User: The target is a bacterial stress-response A/B barrel domain-containing protein, and the starting design is a 64-residue minibinder.

Target: MTWTWQRPNLSGRIRFMNNTNQEDRKMIRHIFIGTFKEDISDEIKQKELADMKAMKDRIPGIVNQEVGFSTGWVGLQNQIVMTVDFQSKADFDAYMKHPYHAEYINQTGIDYFDTSSFVAAQFEY

Starting design: GMTIKEEIEEKKRKPLYKEIEKLLKKLGKKTGNPAAGKIALEYFAYSSLKALEALYKQLKKDLA

Modelled complex:
């Protein structure tokens, strides 16, 4: 742990600068990409987008969330692309278990997406 | 400590989840995308019995 004038992540004996644990922890970013089934209307696509955006307000532990339709500039079209950030693996696990995600969003996901098209990954940053 | 309803649902949920795993493996072979089945299985690991029943019905249709 370092003091007042050095790199924030350097080890050292001046541990009283304290509360650097959050600075040493990596954040977690979860990425999801889902492709809509062919027969899904634009109205339903907009509703799904709005319902997914609502996760930030309904599910604790989400540090940041971005979600939108794929632009199609490169890659596939007819998709929702989402990122969700967490401070810990435990917060990610709680998100996966939360009823809004596990019961409601998972159900709309089954109804509206081609589940064989799911892409999901997590990384630390 | 679970309620009677929760115990009944868990008894139904476990074997259904295992059947879904089998169907997702079949679908992955049929579509040439075995990784998608793993992702779907893990994504729905905490889903309700109702959601898993809906997924099961959809997978049976997809494999028919």
């Amino acid at each position: 742990m370092t003091w007042t004038w050095q790199r924030p992540n350097l080890s050292g004996r001046i541990r009283f600068m304290n509360n650097t644990n959050q600075e040493d922890r990596k954040m977690i970013r979860h990425i999801f990409i889902g492709t809509f089934k062919e027969d899904i209307s634009d109205e339903i696509k907009q509703k799904e987008l709005a319902d997914m955006k609502a996760m930030k307000d309904r599910i604790p532990g989400i540090v940041n969330q971005e979600v939108g339709f794929s632009t199609g500039w490169v890659g596939l079209q007819n998709q929702i692309v989402m990122t969700v950030d967490f401070q810990s693996k435990a917060d990610f696990d709680a998100y996966m278990k939360h009823p809004y995600h596990a019961e409601y969003i998972n159900q709309t996901g089954i109804d509206y997406f081609d589940t064989s098209s799911f892409v999901a990954a997590q990384f630390e940053y | 400590g679970m309620t009677i309803k929760e115990e009944i649902e868990e008894k139904k949920r476990k074997p259904l989840y295992k059947e879904i795993e089998k169907l997702l493996k079949k679908l992955g072979k049929k579509t040439g995308n075995p990784a998608a089945g793993k992702i779907a299985l893990e994504y729905f690991a905490y889903s309700s019995l109702k959601a898993l029943e809906a997924l099961y019905k959809q997978l049976k249709k997809d494999l028919a």

How does the design sit on the target?

Advisor: Binder helix 2 lies across the site, with Y43 against target F32, M96, H101 and A120, and F44 against target N106, I110, T115 and F118. In the following loop, S47 hydrogen-bonds to target A102 and N106, while helix 3 reaches target I110 and K37. Every structure and binding outcome here is computed rather than measured. Each mutant is built on and compared with the reference, the best design so far.

User: What does L27->V do in binder helix 1?

Advisor: Predicted binding is about the same, so the start remains the reference. Leucine only grazes target S116, and the shorter valine makes no lasting contact. A backbone hydrogen bond appears between binder S48 and target A102, without evident benefit.

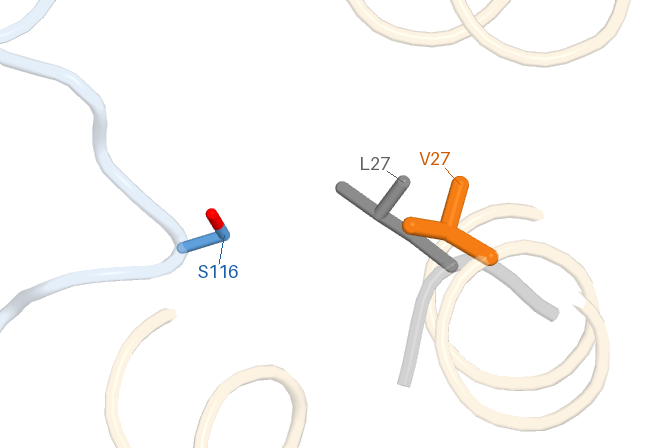
L27->V near target S116, with the old side chain gray, the new one orange and target residues blue. These views use one predicted model apiece and draw its polar contacts as dashes; only those that persist from model to model count as bonds in the text.

User: And F44->T, in helix 2?

Advisor: The modelled interaction gets weaker. Phenylalanine rests against target N106, I110, T115 and F118, whereas the threonine mutant cannot be placed reliably, leaving the cause uncertain.

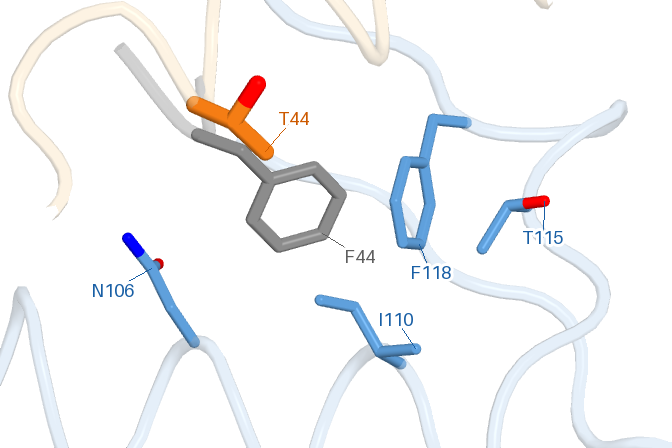
F44->T with target N106, I110, T115 and F118.

User: How does L55->E fare in helix 3?

Advisor: It is computed to be unfavorable. Leucine lies against target I110. The mutant's pose is uncertain, but a charged carboxylate is plausibly a poor partner for that hydrophobic side chain.

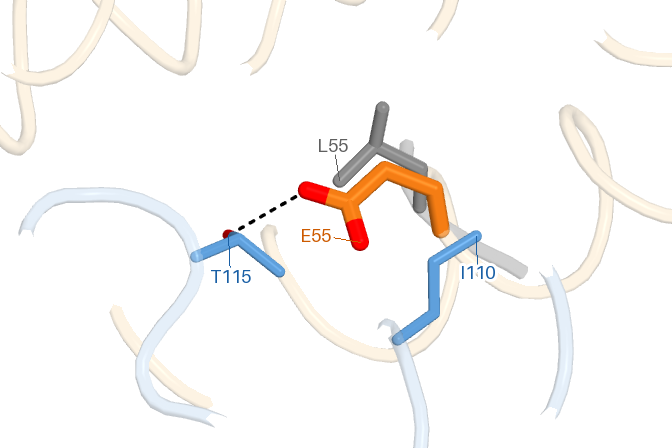
L55->E with target I110 and T115.

User: What about Q58->D, further along that helix?

Advisor: Predicted affinity hardly moves. Glutamine hydrogen-bonds to target K37. Aspartate could in principle pair with the lysine, but there is no dependable pose to show whether it does.

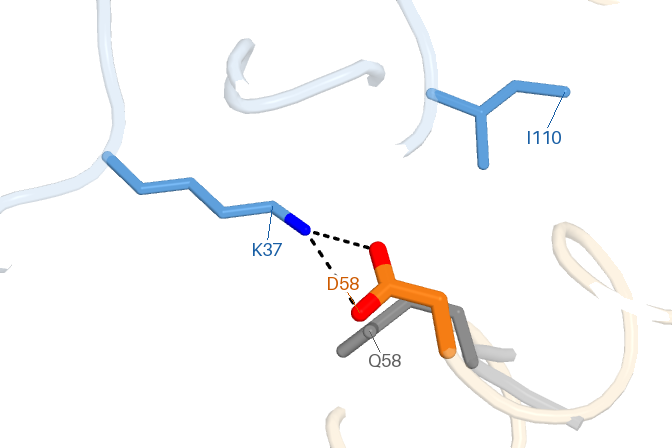
Q58->D beside target K37 and I110.

User: Back in helix 2, what happens with F44->N?

Advisor: This mutant performs about as well as the reference in silico. Asparagine gives up the ring's packing and only brushes target N106 and I110, while binder A40 settles against target F118. That new contact may compensate.

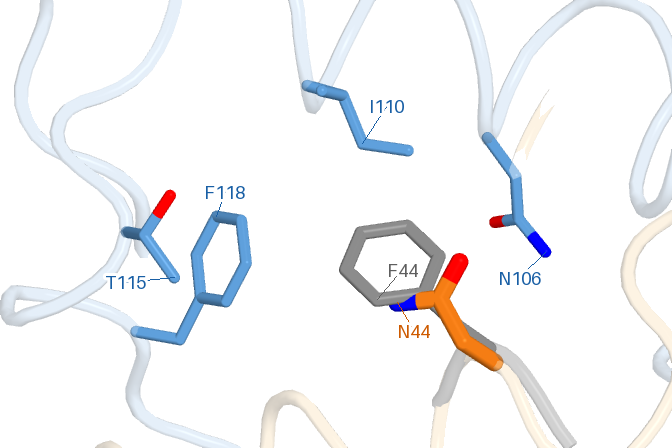
F44->N among target N106, I110, T115 and F118.

User: What does A54->Y do in helix 3?

Advisor: It is computed to be roughly neutral. Alanine just reaches target Q107 and I110. The tyrosine mutant's placement is unreliable, so what the larger ring touches is unknown.

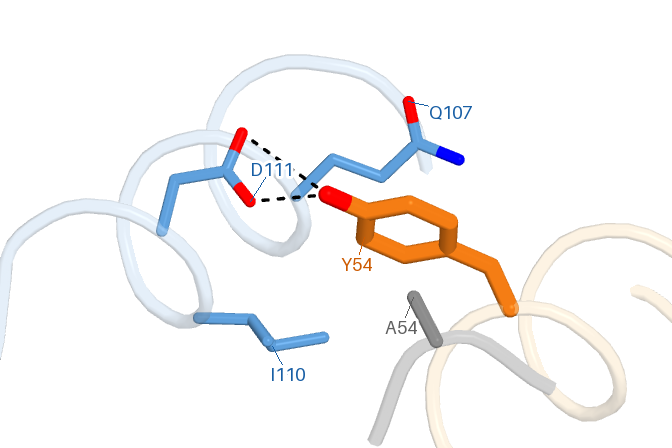
A54->Y near target Q107, I110 and D111.

User: And A54->L?

Advisor: Predicted binding again holds level. Leucine makes fuller contact with target Q107 and I110 than alanine does, but binder Y46 loses its packing against target M96. The gain and loss may cancel, and the start is still the reference.

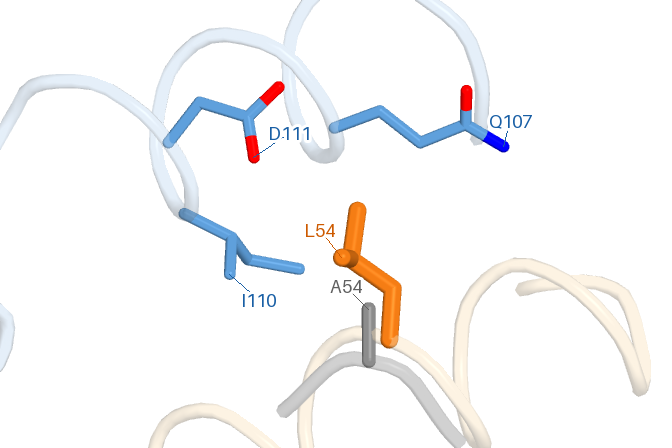
A54->L near target Q107, I110 and D111.

User: Returning to helix 1, how does L27->Q fare?

Advisor: Predicted affinity rises, and this mutant becomes the reference. Where leucine only skims target S116, glutamine packs against it and hydrogen-bonds to target T115. Binder A40 also gains contact with target F118. A long side chain with an amide tip seems to suit this hydroxyl-bearing patch, offering a bond that neither leucine nor valine can make.

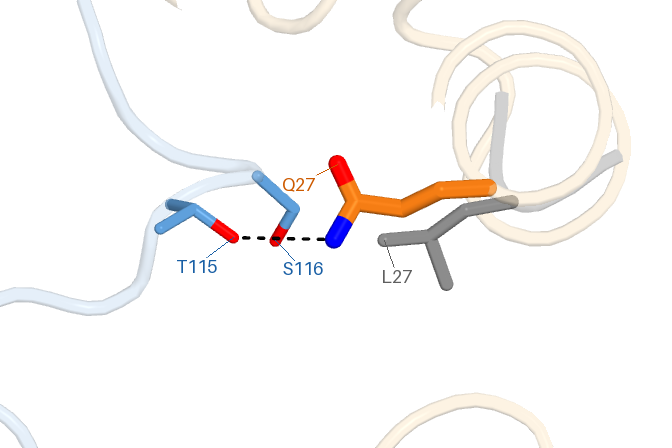
L27->Q beside target T115 and S116.

User: With that carried forward, what does F44->L do?

Advisor: It underperforms in silico. In this reference, phenylalanine contacts target N106 and I110. The leucine mutant has no trustworthy pose, although its outcome suggests that being hydrophobic is not enough here.

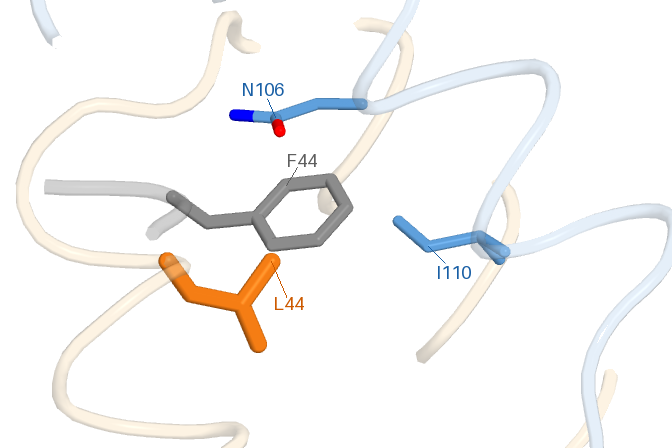
F44->L with target N106 and I110.

User: What about its neighbor, Y43->F?

Advisor: The modelled interaction gets stronger, and the mutation joins the reference. Tyrosine hydrogen-bonds to target H30 and lies against H30, F32, M96 and H101. Phenylalanine gives up that bond and the H101 contact, keeps the other packing, and reaches target F118 and A120. The backbone hydrogen bond to target N106 persists. Burying a hydroxyl in this largely nonpolar pocket may cost more than its hydrogen bond repays.

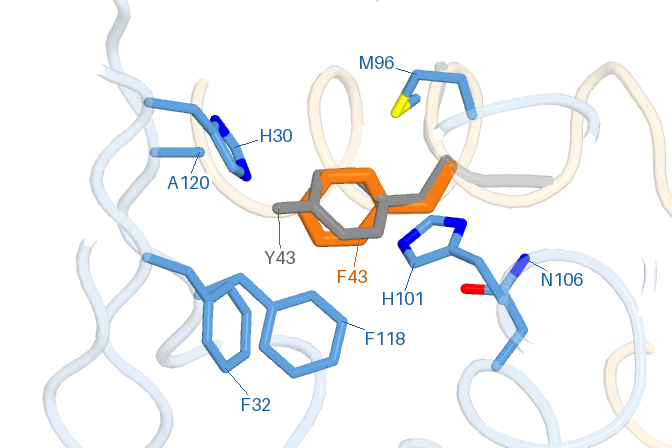
Y43->F among target H30, F32, M96, H101, N106, F118 and A120.

User: How does E42->W turn out, also in helix 2?

Advisor: Predicted binding is far weaker. Glutamate scarcely meets target M96, while tryptophan presses against target F92 and M96. However, binder Q27 loses its hydrogen bond to target T115. The bulky ring may shift the binder, gaining local packing at the expense of the fit elsewhere.

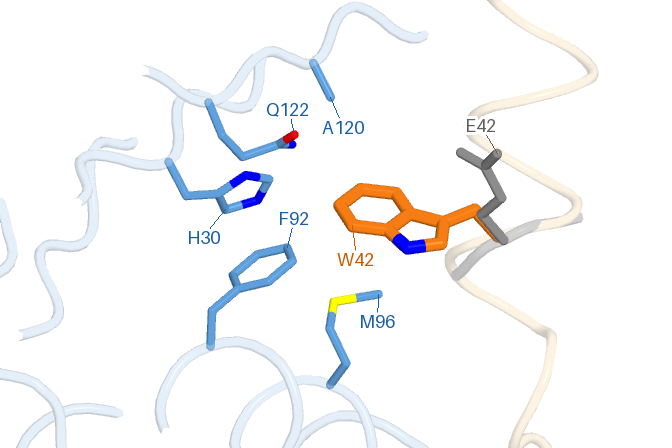
E42->W with target F92, M96 and nearby residues.

User: And A51->V, in helix 3?

Advisor: Predicted affinity rises sharply, making this the new reference. Alanine makes only glancing contact with target E103 and Q107, whereas valine packs against E103. Its extra methyl groups probably fill a small gap beside the nonpolar stem of that glutamate, though this modest contact change does not fully explain so large a gain.

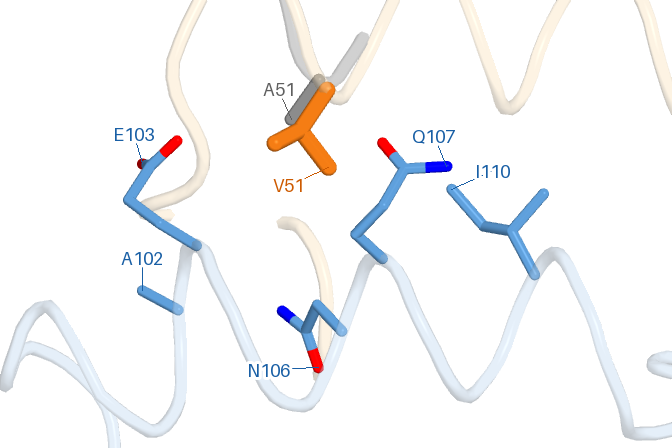
A51->V near target E103, Q107 and their neighbors.

User: What does A40->R do in helix 2?

Advisor: The mutation is computed to be unfavorable. Alanine sits against target F118, while arginine leans on target T115 and S116 instead. Binder Q27 loses its contacts with both, and binder N33 loses its hydrogen bond to the target S116 backbone. The long, charged side chain appears to displace existing partners of this patch.

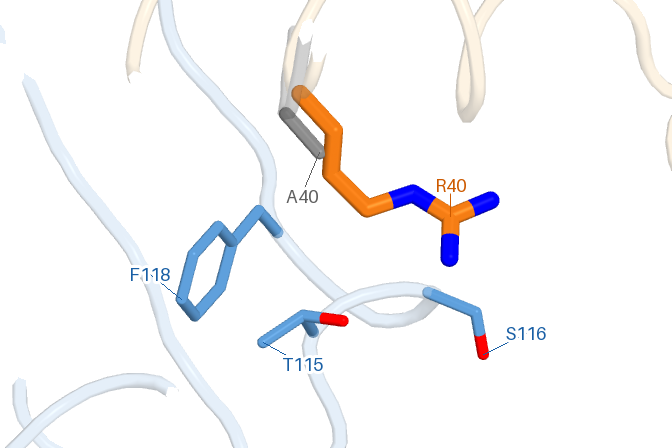
A40->R with target T115, S116 and F118.

User: What happens with F43->N?

Advisor: The modelled interaction is essentially unchanged, so the reference keeps phenylalanine. Ring packing against target H30, F32, M96 and A120 gives way to hydrogen bonds with target H101 and N106, and the backbone bond to N106 stays. Polar contacts may substitute for packing, or the ring may contribute little.

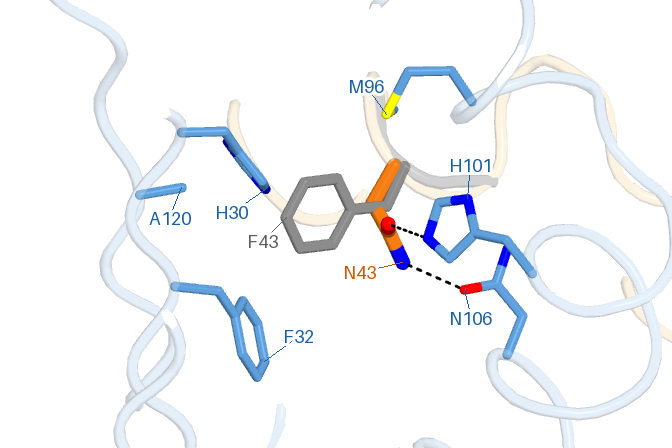
F43->N among target H30, F32, M96, H101, N106 and A120.

User: And F43->A?

Advisor: It too matches the reference in silico, although alanine retains only the backbone hydrogen bond to target N106. Every variant at binder position 43 shares that bond, which may matter more than filling the pocket. This also fits the idea that Y43->F helps by removing an awkward hydroxyl.

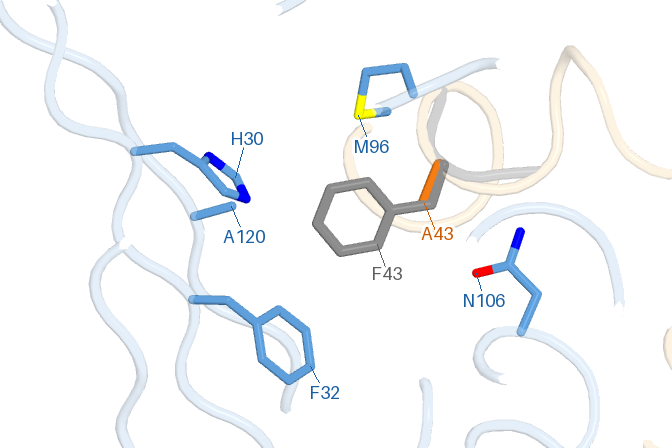
F43->A among target H30, F32, M96, N106 and A120.

User: How does V51->W fare in helix 3?

Advisor: Predicted affinity falls steeply. Valine fits against target E103, but the tryptophan mutant cannot be positioned with confidence. Taken with the alanine result, this suggests a space that rewards a small branched side chain and cannot hold an indole ring.

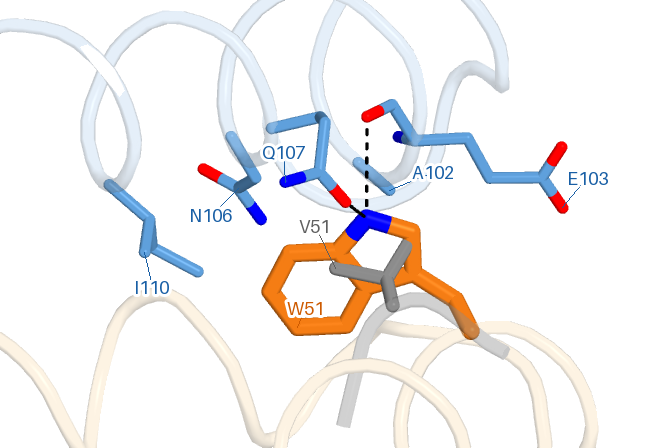
V51->W near target A102, E103, N106, Q107 and I110.

User: What about S47->N, in the loop before that helix?

Advisor: The modelled interaction gets much weaker. Like serine, asparagine hydrogen-bonds to target N106 and the backbone of target A102, and it adds packing against both. Meanwhile binder A36 loses contact with target F118. The contacts do not readily explain the size of the drop, though a larger residue in a tight spot might lever helix 2 outward.

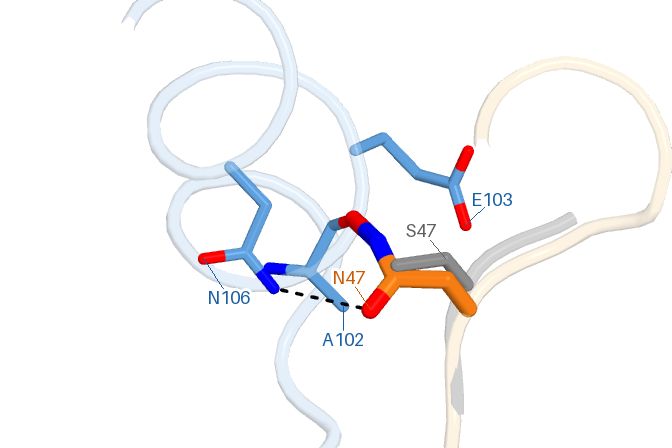
S47->N beside target A102, E103 and N106.

User: What does F44->L do now that the binder carries F43 and V51?

Advisor: Predicted binding is weaker in this setting too. Leucine keeps phenylalanine's contact with target N106 but not with I110. Binder F43 parts from target A120, and binder Q58 trades packing against target I110 for a hydrogen bond to its backbone. Since asparagine is tolerated at position 44 of the starting binder, the penalty may reflect how the surroundings resettle more than ring loss alone.

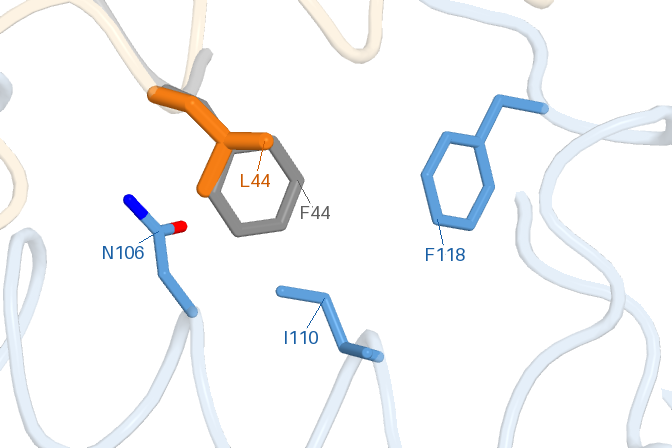
F44->L with target N106, I110 and F118.

User: And A40->W, in helix 2?

Advisor: Predicted affinity stays about level, so the reference stands. Alanine touches only target F118. Tryptophan spreads over target G109, I110, F113, T115 and F118 and hydrogen-bonds to the T115 backbone. Binder Q27 and L59 gain packing against target T115 and binder D62 bonds to it, while binder A36 loses target F118. Why the broader contact brings no advantage is unclear.

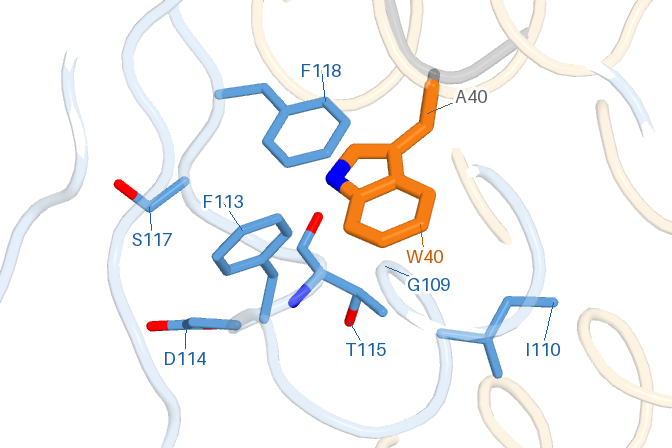
A40->W among target G109, I110, F113, T115 and F118.

User: Which design comes out best overall?

Advisor: The one carrying L27->Q, Y43->F and A51->V. Its predicted binding is far stronger than the start's, and its interface is modelled with confidence.

Final design: GMTIKEEIEEKKRKPLYKEIEKLLKKQGKKTGNPAAGKIALEFFAYSSLKVLEALYKQLKKDLA

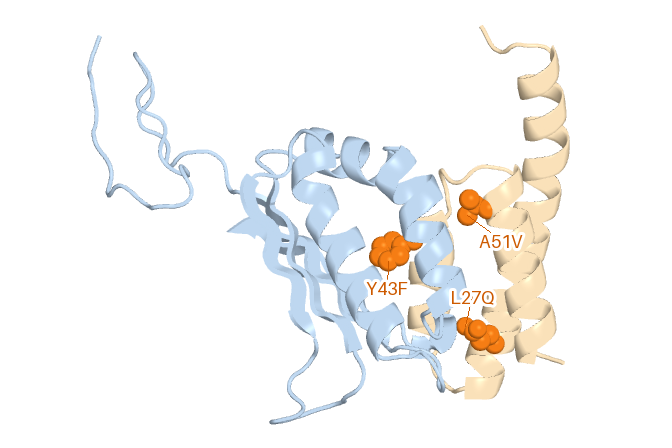
The final complex, with the target pale blue, the binder pale orange and the side chains changed by L27->Q, Y43->F and A51->V as orange spheres.

User: What does this target want from a binder?

Advisor: The predictions favor compact nonpolar packing flanked by well-placed hydrogen bonds. On one side, binder Q27 supplies a long polar side chain for target T115 and S116, and binder N33 bonds to the S116 backbone. Binder A36, I39 and A40 cover target F118. On the other side, they favor a small serine at binder position 47 for target A102 and N106, and a compact valine at 51 against target E103.

Between these, binder F44 and L55 meet target I110. Phenylalanine is preferred to leucine or threonine at binder position 44, although asparagine is tolerated in the starting design. Binder position 43 offers its backbone to target N106. Phenylalanine outperforms tyrosine there in silico, yet alanine and asparagine do about as well as phenylalanine.

The predictions argue against tryptophan at binder positions 42 and 51, asparagine at 47, arginine at 40 and glutamate at 55. Extra contact alone is a poor guide, since larger side chains that add packing while costing contacts elsewhere leave predicted binding unchanged or weaker.